# Side-chain changes in a nanobody against a bacterial release factor domain

The target was a bacterial peptide chain release factor domain-containing protein.

Target sequence: MLDKLQTIEKRYTQLQEQSIDPATMADMTKYIAINKELSGLKEVYDLAVAYRKCRGQIDEAKEIINNESDKDMVEMAEEELSTAEEELPDLEQKIKIALLPKDPNDDKDIYLEIRPAAGGDEA

Starting nanobody, numbered sequentially along the chain: QVQLVESGGALVQPGGSLRLSCAASGFAVSTRAMRWYRQAPGKEREWVAGMLGTTGKTSYEDSVKGRFTISRDDARNTVYLQMNSLKPEDTAVYYCNVRNGGNYWGQGTQVTVSS

Backbone model:
Amino acid sequence: MLDKLQTIEKRYTQLQEQSIDPATMADMTKYIAINKELSGLKEVYDLAVAYRKCRGQIDEAKEIINNESDKDMVEMAEEELSTAEEELPDLEQKIKIALLPKDPNDDKDIYLEIRPAAGGDEA
Amino acid sequence: QVQLVESGGALVQPGGSLRLSCAASGFAVSTRAMRWYRQAPGKEREWVAGMLGTTGKTSYEDSVKGRFTISRDDARNTVYLQMNSLKPEDTAVYYCNVRNGGNYWGQGTQVTVSS
């Protein structure tokens, strides 16, 4: 799960950078393909970013609590830990659902046609 | 190696404003909780404000809430303390602090609020 999320985050960021590249903007076929892939990845990307943030919050909060930081810092860290641990299971479930294969009869035609042709772009 | 360098301390009138800077090296300020402390003459060093690295969540000592704001610029690896509505009791040496395998302090910067 983590490796796939990291791959999606990297792919989304790369596509965003490509979408503002003048060479891409001059190529209508490529521009349309990039923006369609961005749209298809958006939900999983947002979840992946949220997951990485939530895991980071847990790790940081535990470090502060375990290392006997100042009382005010420990209290802030305890609040953040409680919030992040409550959020994490729901976020993991949403990610699992978002990574399931879509219904093959759903909005797939443009994605599937572009994906085979775009294999070289990803390399 | 971790290093913290504070700057921006000055003499100001009551009601004035200052922005302190803490330039960090040896770690990214976005990965560790950053803290401001202050120490007035003859008093113990006291915590003023803190910011968590991953979320940027902030907390403040009661007497500075609404007047002081901790912030950071990740690209410059620098933490700030914006101090507004300054009072004579804010007079102190201000220190930034990080814990990154050890407990690290800057040299401090003097803030003097003259009534």

All structures and binding outcomes here were predicted from models of the complex, not measured.

## 1. G50I + K57H

With G50I + K57H, both in CDR2, the running best was predicted to remain the better binder. Ile50 packed against target Ile64 and Met73, where glycine had offered little. His57 hydrogen-bonded to target Glu80 but gave up lysine's salt bridges to Glu79 and Glu80 and its contact with Met76. Losing positive charge beside these glutamates may have outweighed the added packing.

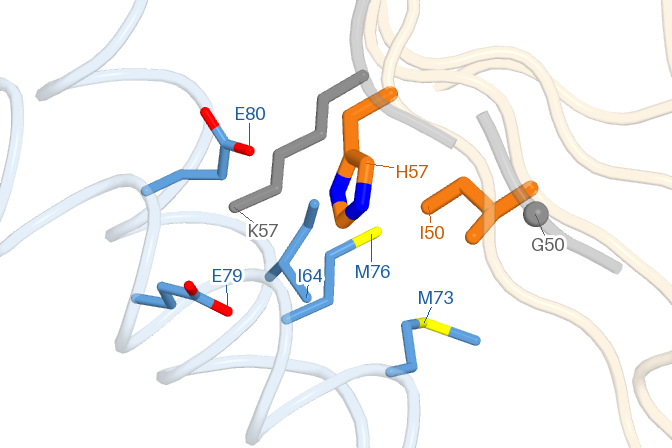
G50I + K57H near target Ile64, Met73, Glu79 and Glu80, with old side chains gray, new ones orange and target residues blue. These views use one predicted model apiece and draw its polar contacts as dashes; the description keeps to bonds found in a majority of the models.

## 2. L52Y + G53A

The binder carrying L52Y + G53A was predicted to fall far short of the running best. In CDR2, Leu52 had rested against target Glu60, Met76 and Glu80, while the Gly53 backbone hydrogen-bonded to Glu60. No reliable pose emerged. Tyrosine's large, polar-tipped ring may have fitted poorly, but the changes were not separated.

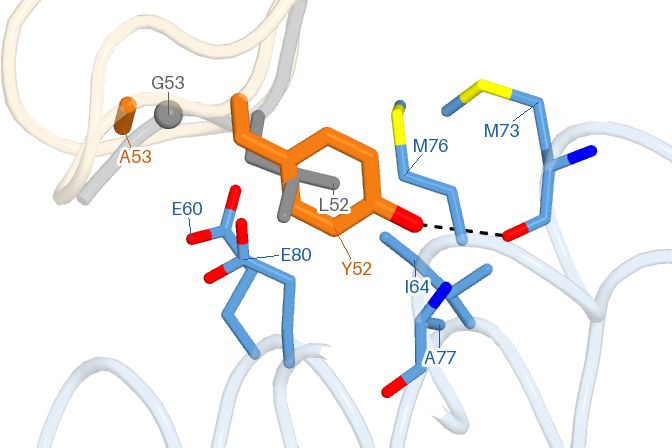
L52Y + G53A near target Glu60, Met76 and Glu80.

## 3. T55M

In short, the prediction for T55M was much worse. Thr55 in CDR2 had packed against target Gln57, and with methionine the complex could not be modelled confidently. This suggested that the position suited a short, polar side chain better than a long, hydrophobic one.

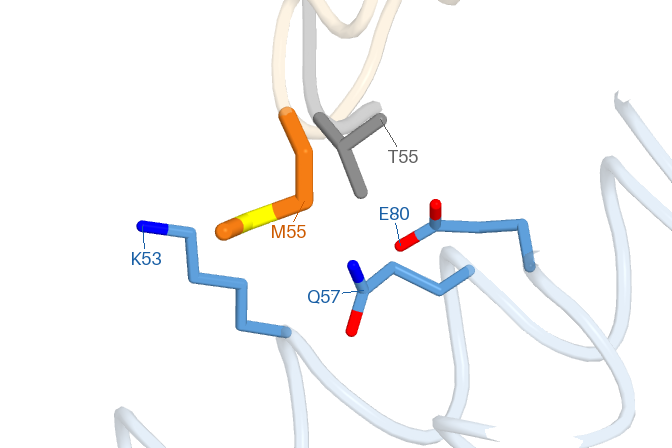
T55M near target Lys53, Gln57 and Glu80.

## 4. L52F + G53Y

L52F + G53Y left the running best ahead in predicted binding. Phe52 kept leucine's partners and also reached target Ile64, Met73 and Ala77. Tyr53 retained the backbone hydrogen bond to target Glu60 and packed against it, but binder Ala33 lost its own bond to Glu60. The rings may have displaced their neighbours, so broader contact need not mean a better fit.

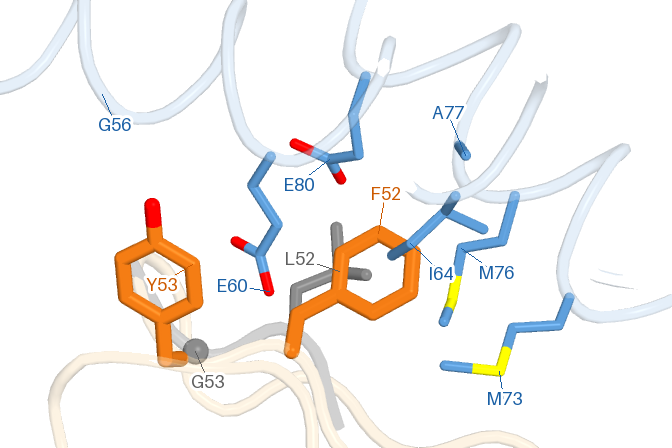
L52F + G53Y near target Glu60, Ile64, Met73 and Ala77.

## 5. A33G + L52R

The A33G + L52R variant was expected to bind far less well than the running best, and its placement was uncertain. Glycine could have loosened CDR1, where the Ala33 backbone bonded to target Glu60. Arginine, despite the nearby glutamates, may have been a poor replacement for leucine's hydrophobic packing on target Met76.

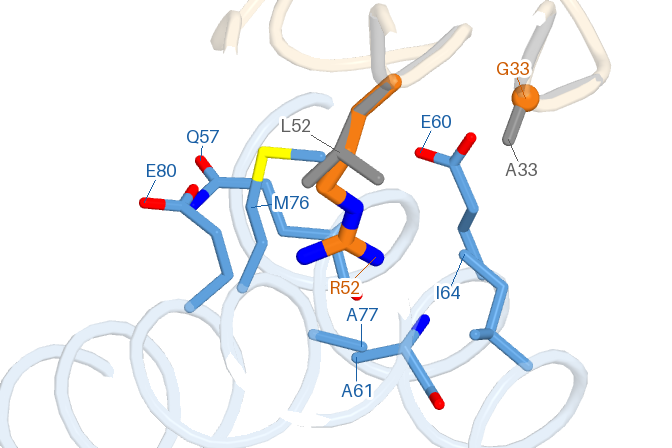
A33G + L52R laid onto the earlier design's pose, near target Glu60, Ile64 and Met76.

## 6. L52K + K57N

The computed verdict on L52K + K57N was much worse, with no dependable pose. The pair put a charge where binder Leu52 had packed on target Met76 and removed the one that had paired with target Glu79 and Glu80. Either could have been costly.

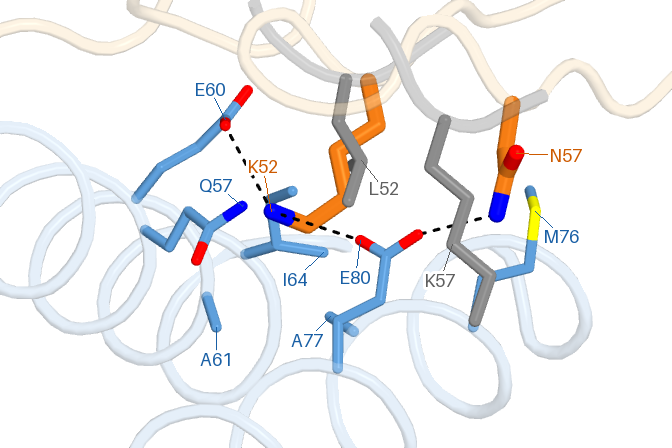
L52K + K57N near target Glu60, Met76 and Glu80.

## 7. G50A

With G50A, the running best stayed far ahead as a predicted binder. Gly50 had only grazed target Met73 and Met76, yet adding one methyl group left the model without a convincing pose. The contacts did not explain so large an effect.

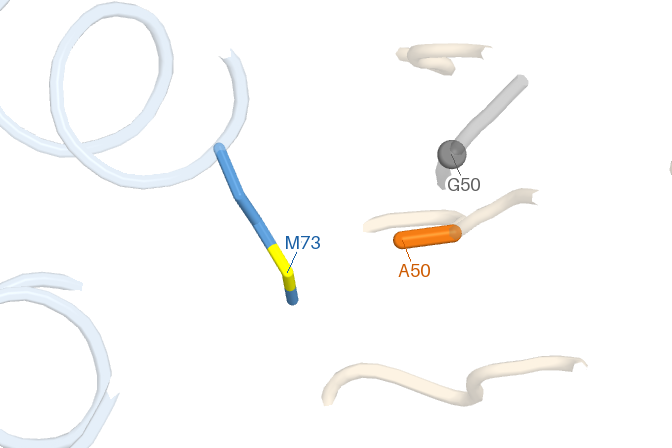
G50A near target Met73.

## 8. T55S + R99Y

The binder carrying T55S + R99Y was predicted to outperform the running best, and replaced it. Ser55 hydrogen-bonded to target Glu80, whereas threonine had packed on Gln57. In CDR3, Arg99 had hydrogen-bonded to target Ser69, and Tyr99 instead lay against Glu63 and Asn67, bonding to the latter. A small hydroxyl side chain and a broad ring plausibly suited these polar surfaces, though neither could be credited alone.

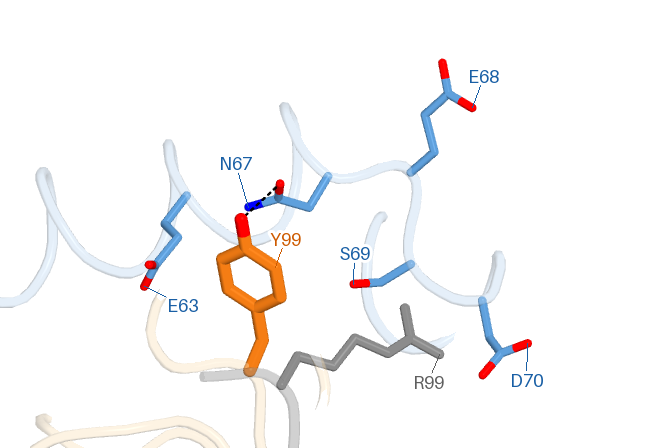
R99Y near target Glu63, Asn67 and Ser69.

## 9. T54I

In a word, the prediction for T54I was better, and it was carried forward. Ile54 in CDR2 gave up threonine's side-chain hydrogen bond to target Glu60 but kept the backbone one. It still packed on target Gly56 and Gln57 and now reached Lys53. A glycine leaves a helix surface open, and covering it with a larger hydrophobic group apparently repaid the lost bond.

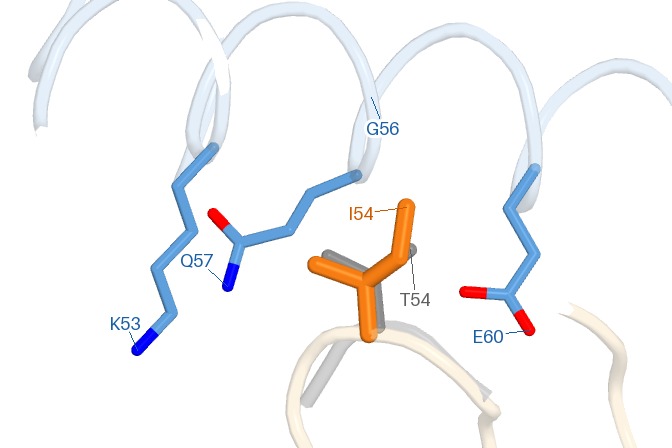
T54I near target Lys53, Gly56, Gln57 and Glu60.

## 10. G50A + G53A + K57R

With G50A + G53A + K57R, the running best was overtaken in predicted binding, and all three changes were kept. Ala50 packed on target Met73 and Met76, and Ala53 preserved the backbone bond to Glu60. Lys57 had paired with target Glu79, whereas Arg57 formed a salt bridge with Glu80 and a hydrogen bond to Thr83, still lying on Met76. Arginine's broad charged tip may have helped, but it was not tested alone. G50A had fared very badly by itself in an earlier design, so its effect seemed to depend on its surroundings.

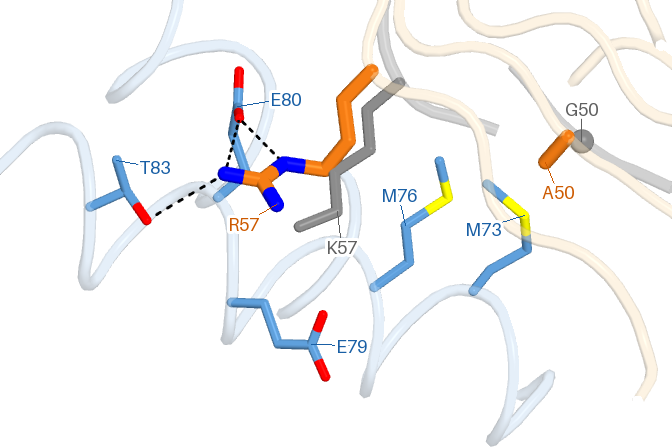
G50A and K57R near target Met73, Met76, Glu79, Glu80 and Thr83.

## 11. R57W + S59F

The R57W + S59F variant was predicted to bind far more weakly than the running best and could not be placed reliably. Both original CDR2 residues had touched target Met76. Two bulky rings may have crowded it, and tryptophan could not replace arginine's salt bridge to target Glu80.

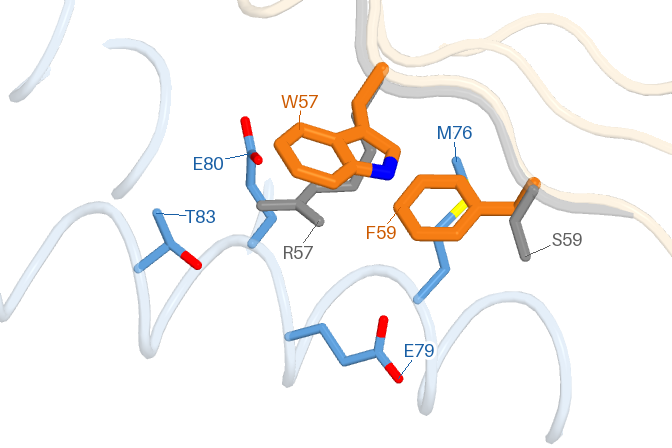
R57W + S59F laid onto the earlier design's pose, near target Met76, Glu80 and Thr83.

## 12. R35K + A53L + S55Y

R35K + A53L + S55Y came out much worse in the prediction, with no trustworthy pose. Arg35 in CDR1 had paired with target Glu68 and packed on Met73, and lysine kept the charge with less reach. The other changes enlarged residues that had bonded to target Glu60 and Glu80. Tyr55, like methionine before it, may have been too big, but the cause was not isolated.

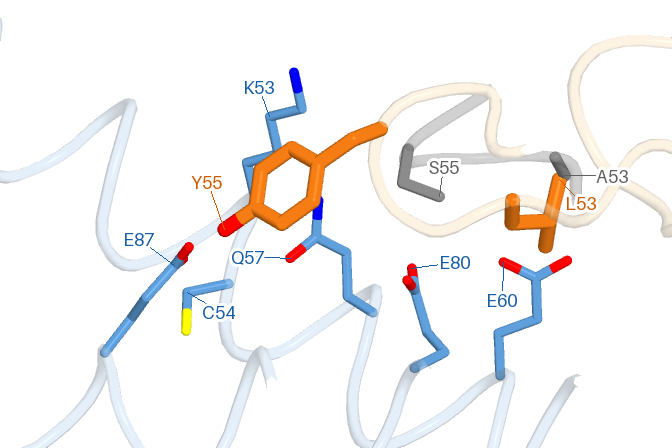
A53L and S55Y laid onto the earlier design's pose, near target Gln57, Glu60 and Glu80.

## 13. A50V

With A50V, the running best remained much the better predicted binder. Val50 touched target Met73 but lost alanine's contact with Met76. Binder Arg35 also came off Met73, and framework Tyr37 switched its hydrogen bond from target Asp70 to Glu68. The branched side chain seemed to shift the interface, consistent with the setback in the Ile50 variant.

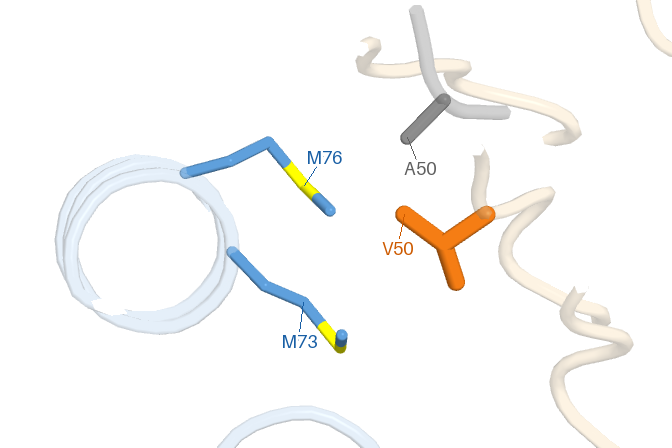
A50V near target Met73 and Met76.

## 14. L52K + A53N + I54E

The binder carrying L52K + A53N + I54E was expected to trail the running best by a wide margin, and its pose was unresolved. Three nonpolar CDR2 residues around target Glu60 had become polar or charged. This probably sacrificed packing, and binder Glu54 may also have been repelled by Glu60.

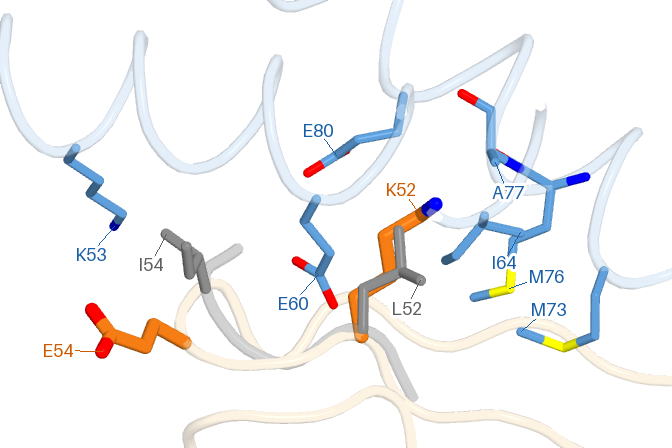
L52K and I54E laid onto the earlier design's pose, near target Lys53, Glu60 and Met76.

## 15. R35K + L52V + T58M

The modelled outcome for R35K + L52V + T58M was far worse, without a credible complex. Shorter side chains at binder positions 35 and 52 may have fallen short of target Glu68 and Met76, respectively. Thr58 in CDR2 had only brushed Met76, so its contacts said little about methionine's effect.

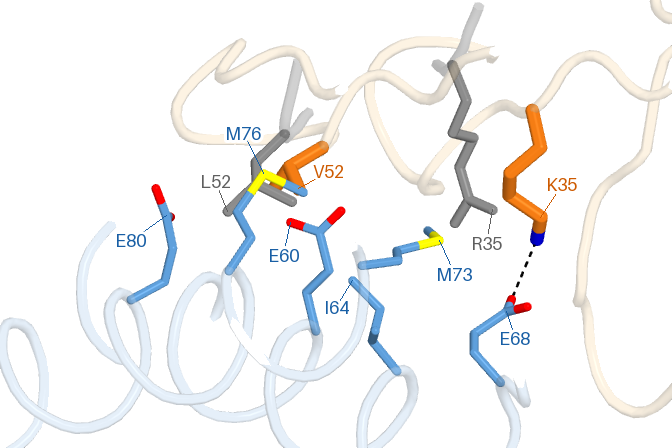
R35K and L52V near target Glu60, Glu68, Met73 and Met76.

## 16. I54S + Y99H

I54S + Y99H left the running best far ahead in predicted binding and gave no firm pose. Serine offered little to cover target Lys53, Gly56 and Gln57, while histidine had a smaller ring than tyrosine to lay on target Asn67 and Glu68. Lost packing at either site could have accounted for the result.

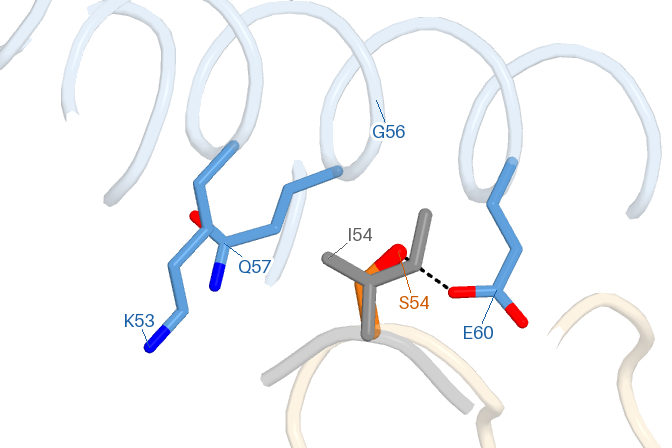
I54S near target Lys53, Gly56, Gln57 and Glu60.

## 17. A53L

The A53L variant was predicted to underperform the running best severely, with no settled placement. Ala53 had bonded to target Glu60 through its backbone, which leucine might have disturbed. Size alone was an incomplete explanation, since the Tyr53 variant had kept that bond and suffered less.

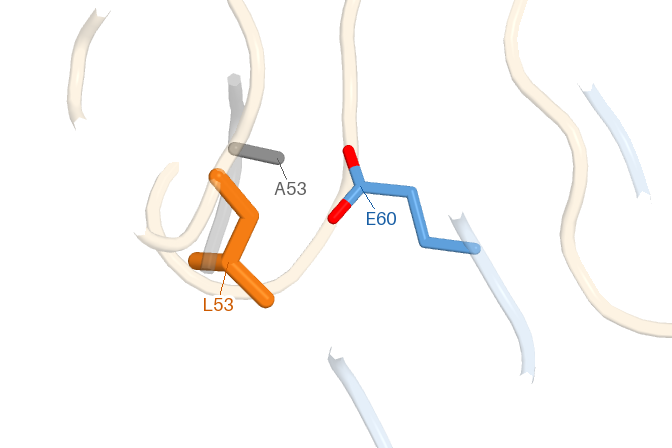
A53L near target Glu60.

## 18. L52M + Y99F

In a word, the prediction for L52M + Y99F was neutral, so the running best stayed. Met52 kept leucine's partners and added target Ile64, and Phe99 packed on target Asn67 and Glu68 as tyrosine had. Unless the effects cancelled, a flexible hydrophobic chain sufficed at position 52 and the hydroxyl at 99 was dispensable.

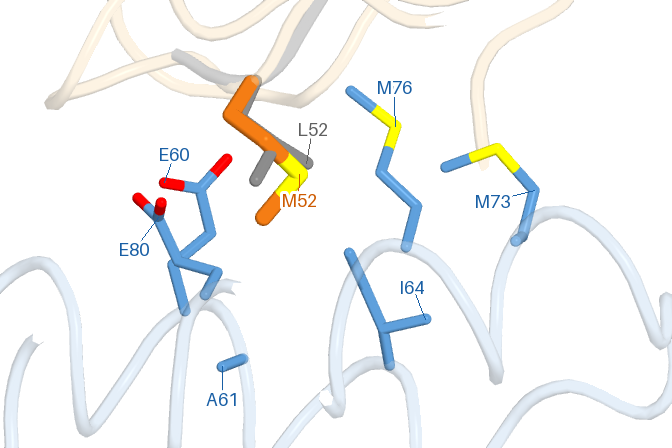
L52M near target Glu60, Ile64, Met76 and Glu80.

## What the predictions favored

The best design overall was variant 10, carrying G50A + G53A + T54I + T55S + K57R + R99Y. It was predicted to bind far better than the starting nanobody, with a confidently modelled interface.

Final sequence: QVQLVESGGALVQPGGSLRLSCAASGFAVSTRAMRWYRQAPGKEREWVAAMLAISGRTSYEDSVKGRFTISRDDARNTVYLQMNSLKPEDTAVYYCNVYNGGNYWGQGTQVTVSS

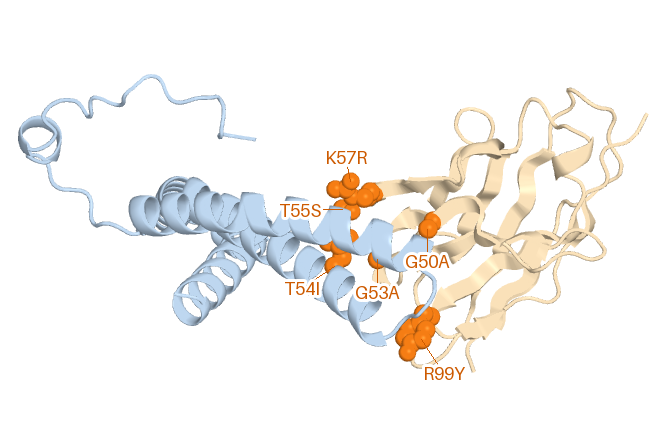
The whole final complex, with the target pale blue, the binder pale orange and side chains that differ from the start as orange spheres.

CDR2 carried most of the interface, against two target helices. The predictions favored leucine or methionine at binder position 52 beside target Met76, and hydrophobic Ile54 over target Gly56. They favored small residues at 50, 53 and 55, with the backbones of 53 and 54 bonded to target Glu60, and a positive side chain at 57 facing Glu80. Outside CDR2, they favored an aromatic ring at 99 against target Asn67 and Glu68. Binder Arg35, Tyr37 and Trp47 completed the interface along target Glu68 to Met73, though the last two were never varied.

The predictions argued most directly against valine at 50, leucine at 53 and methionine at 55. Charged or aromatic residues at 52, loss of the charge at 57, serine or glutamate at 54 and lysine at 35 also appeared best avoided, although that evidence came only from combined changes.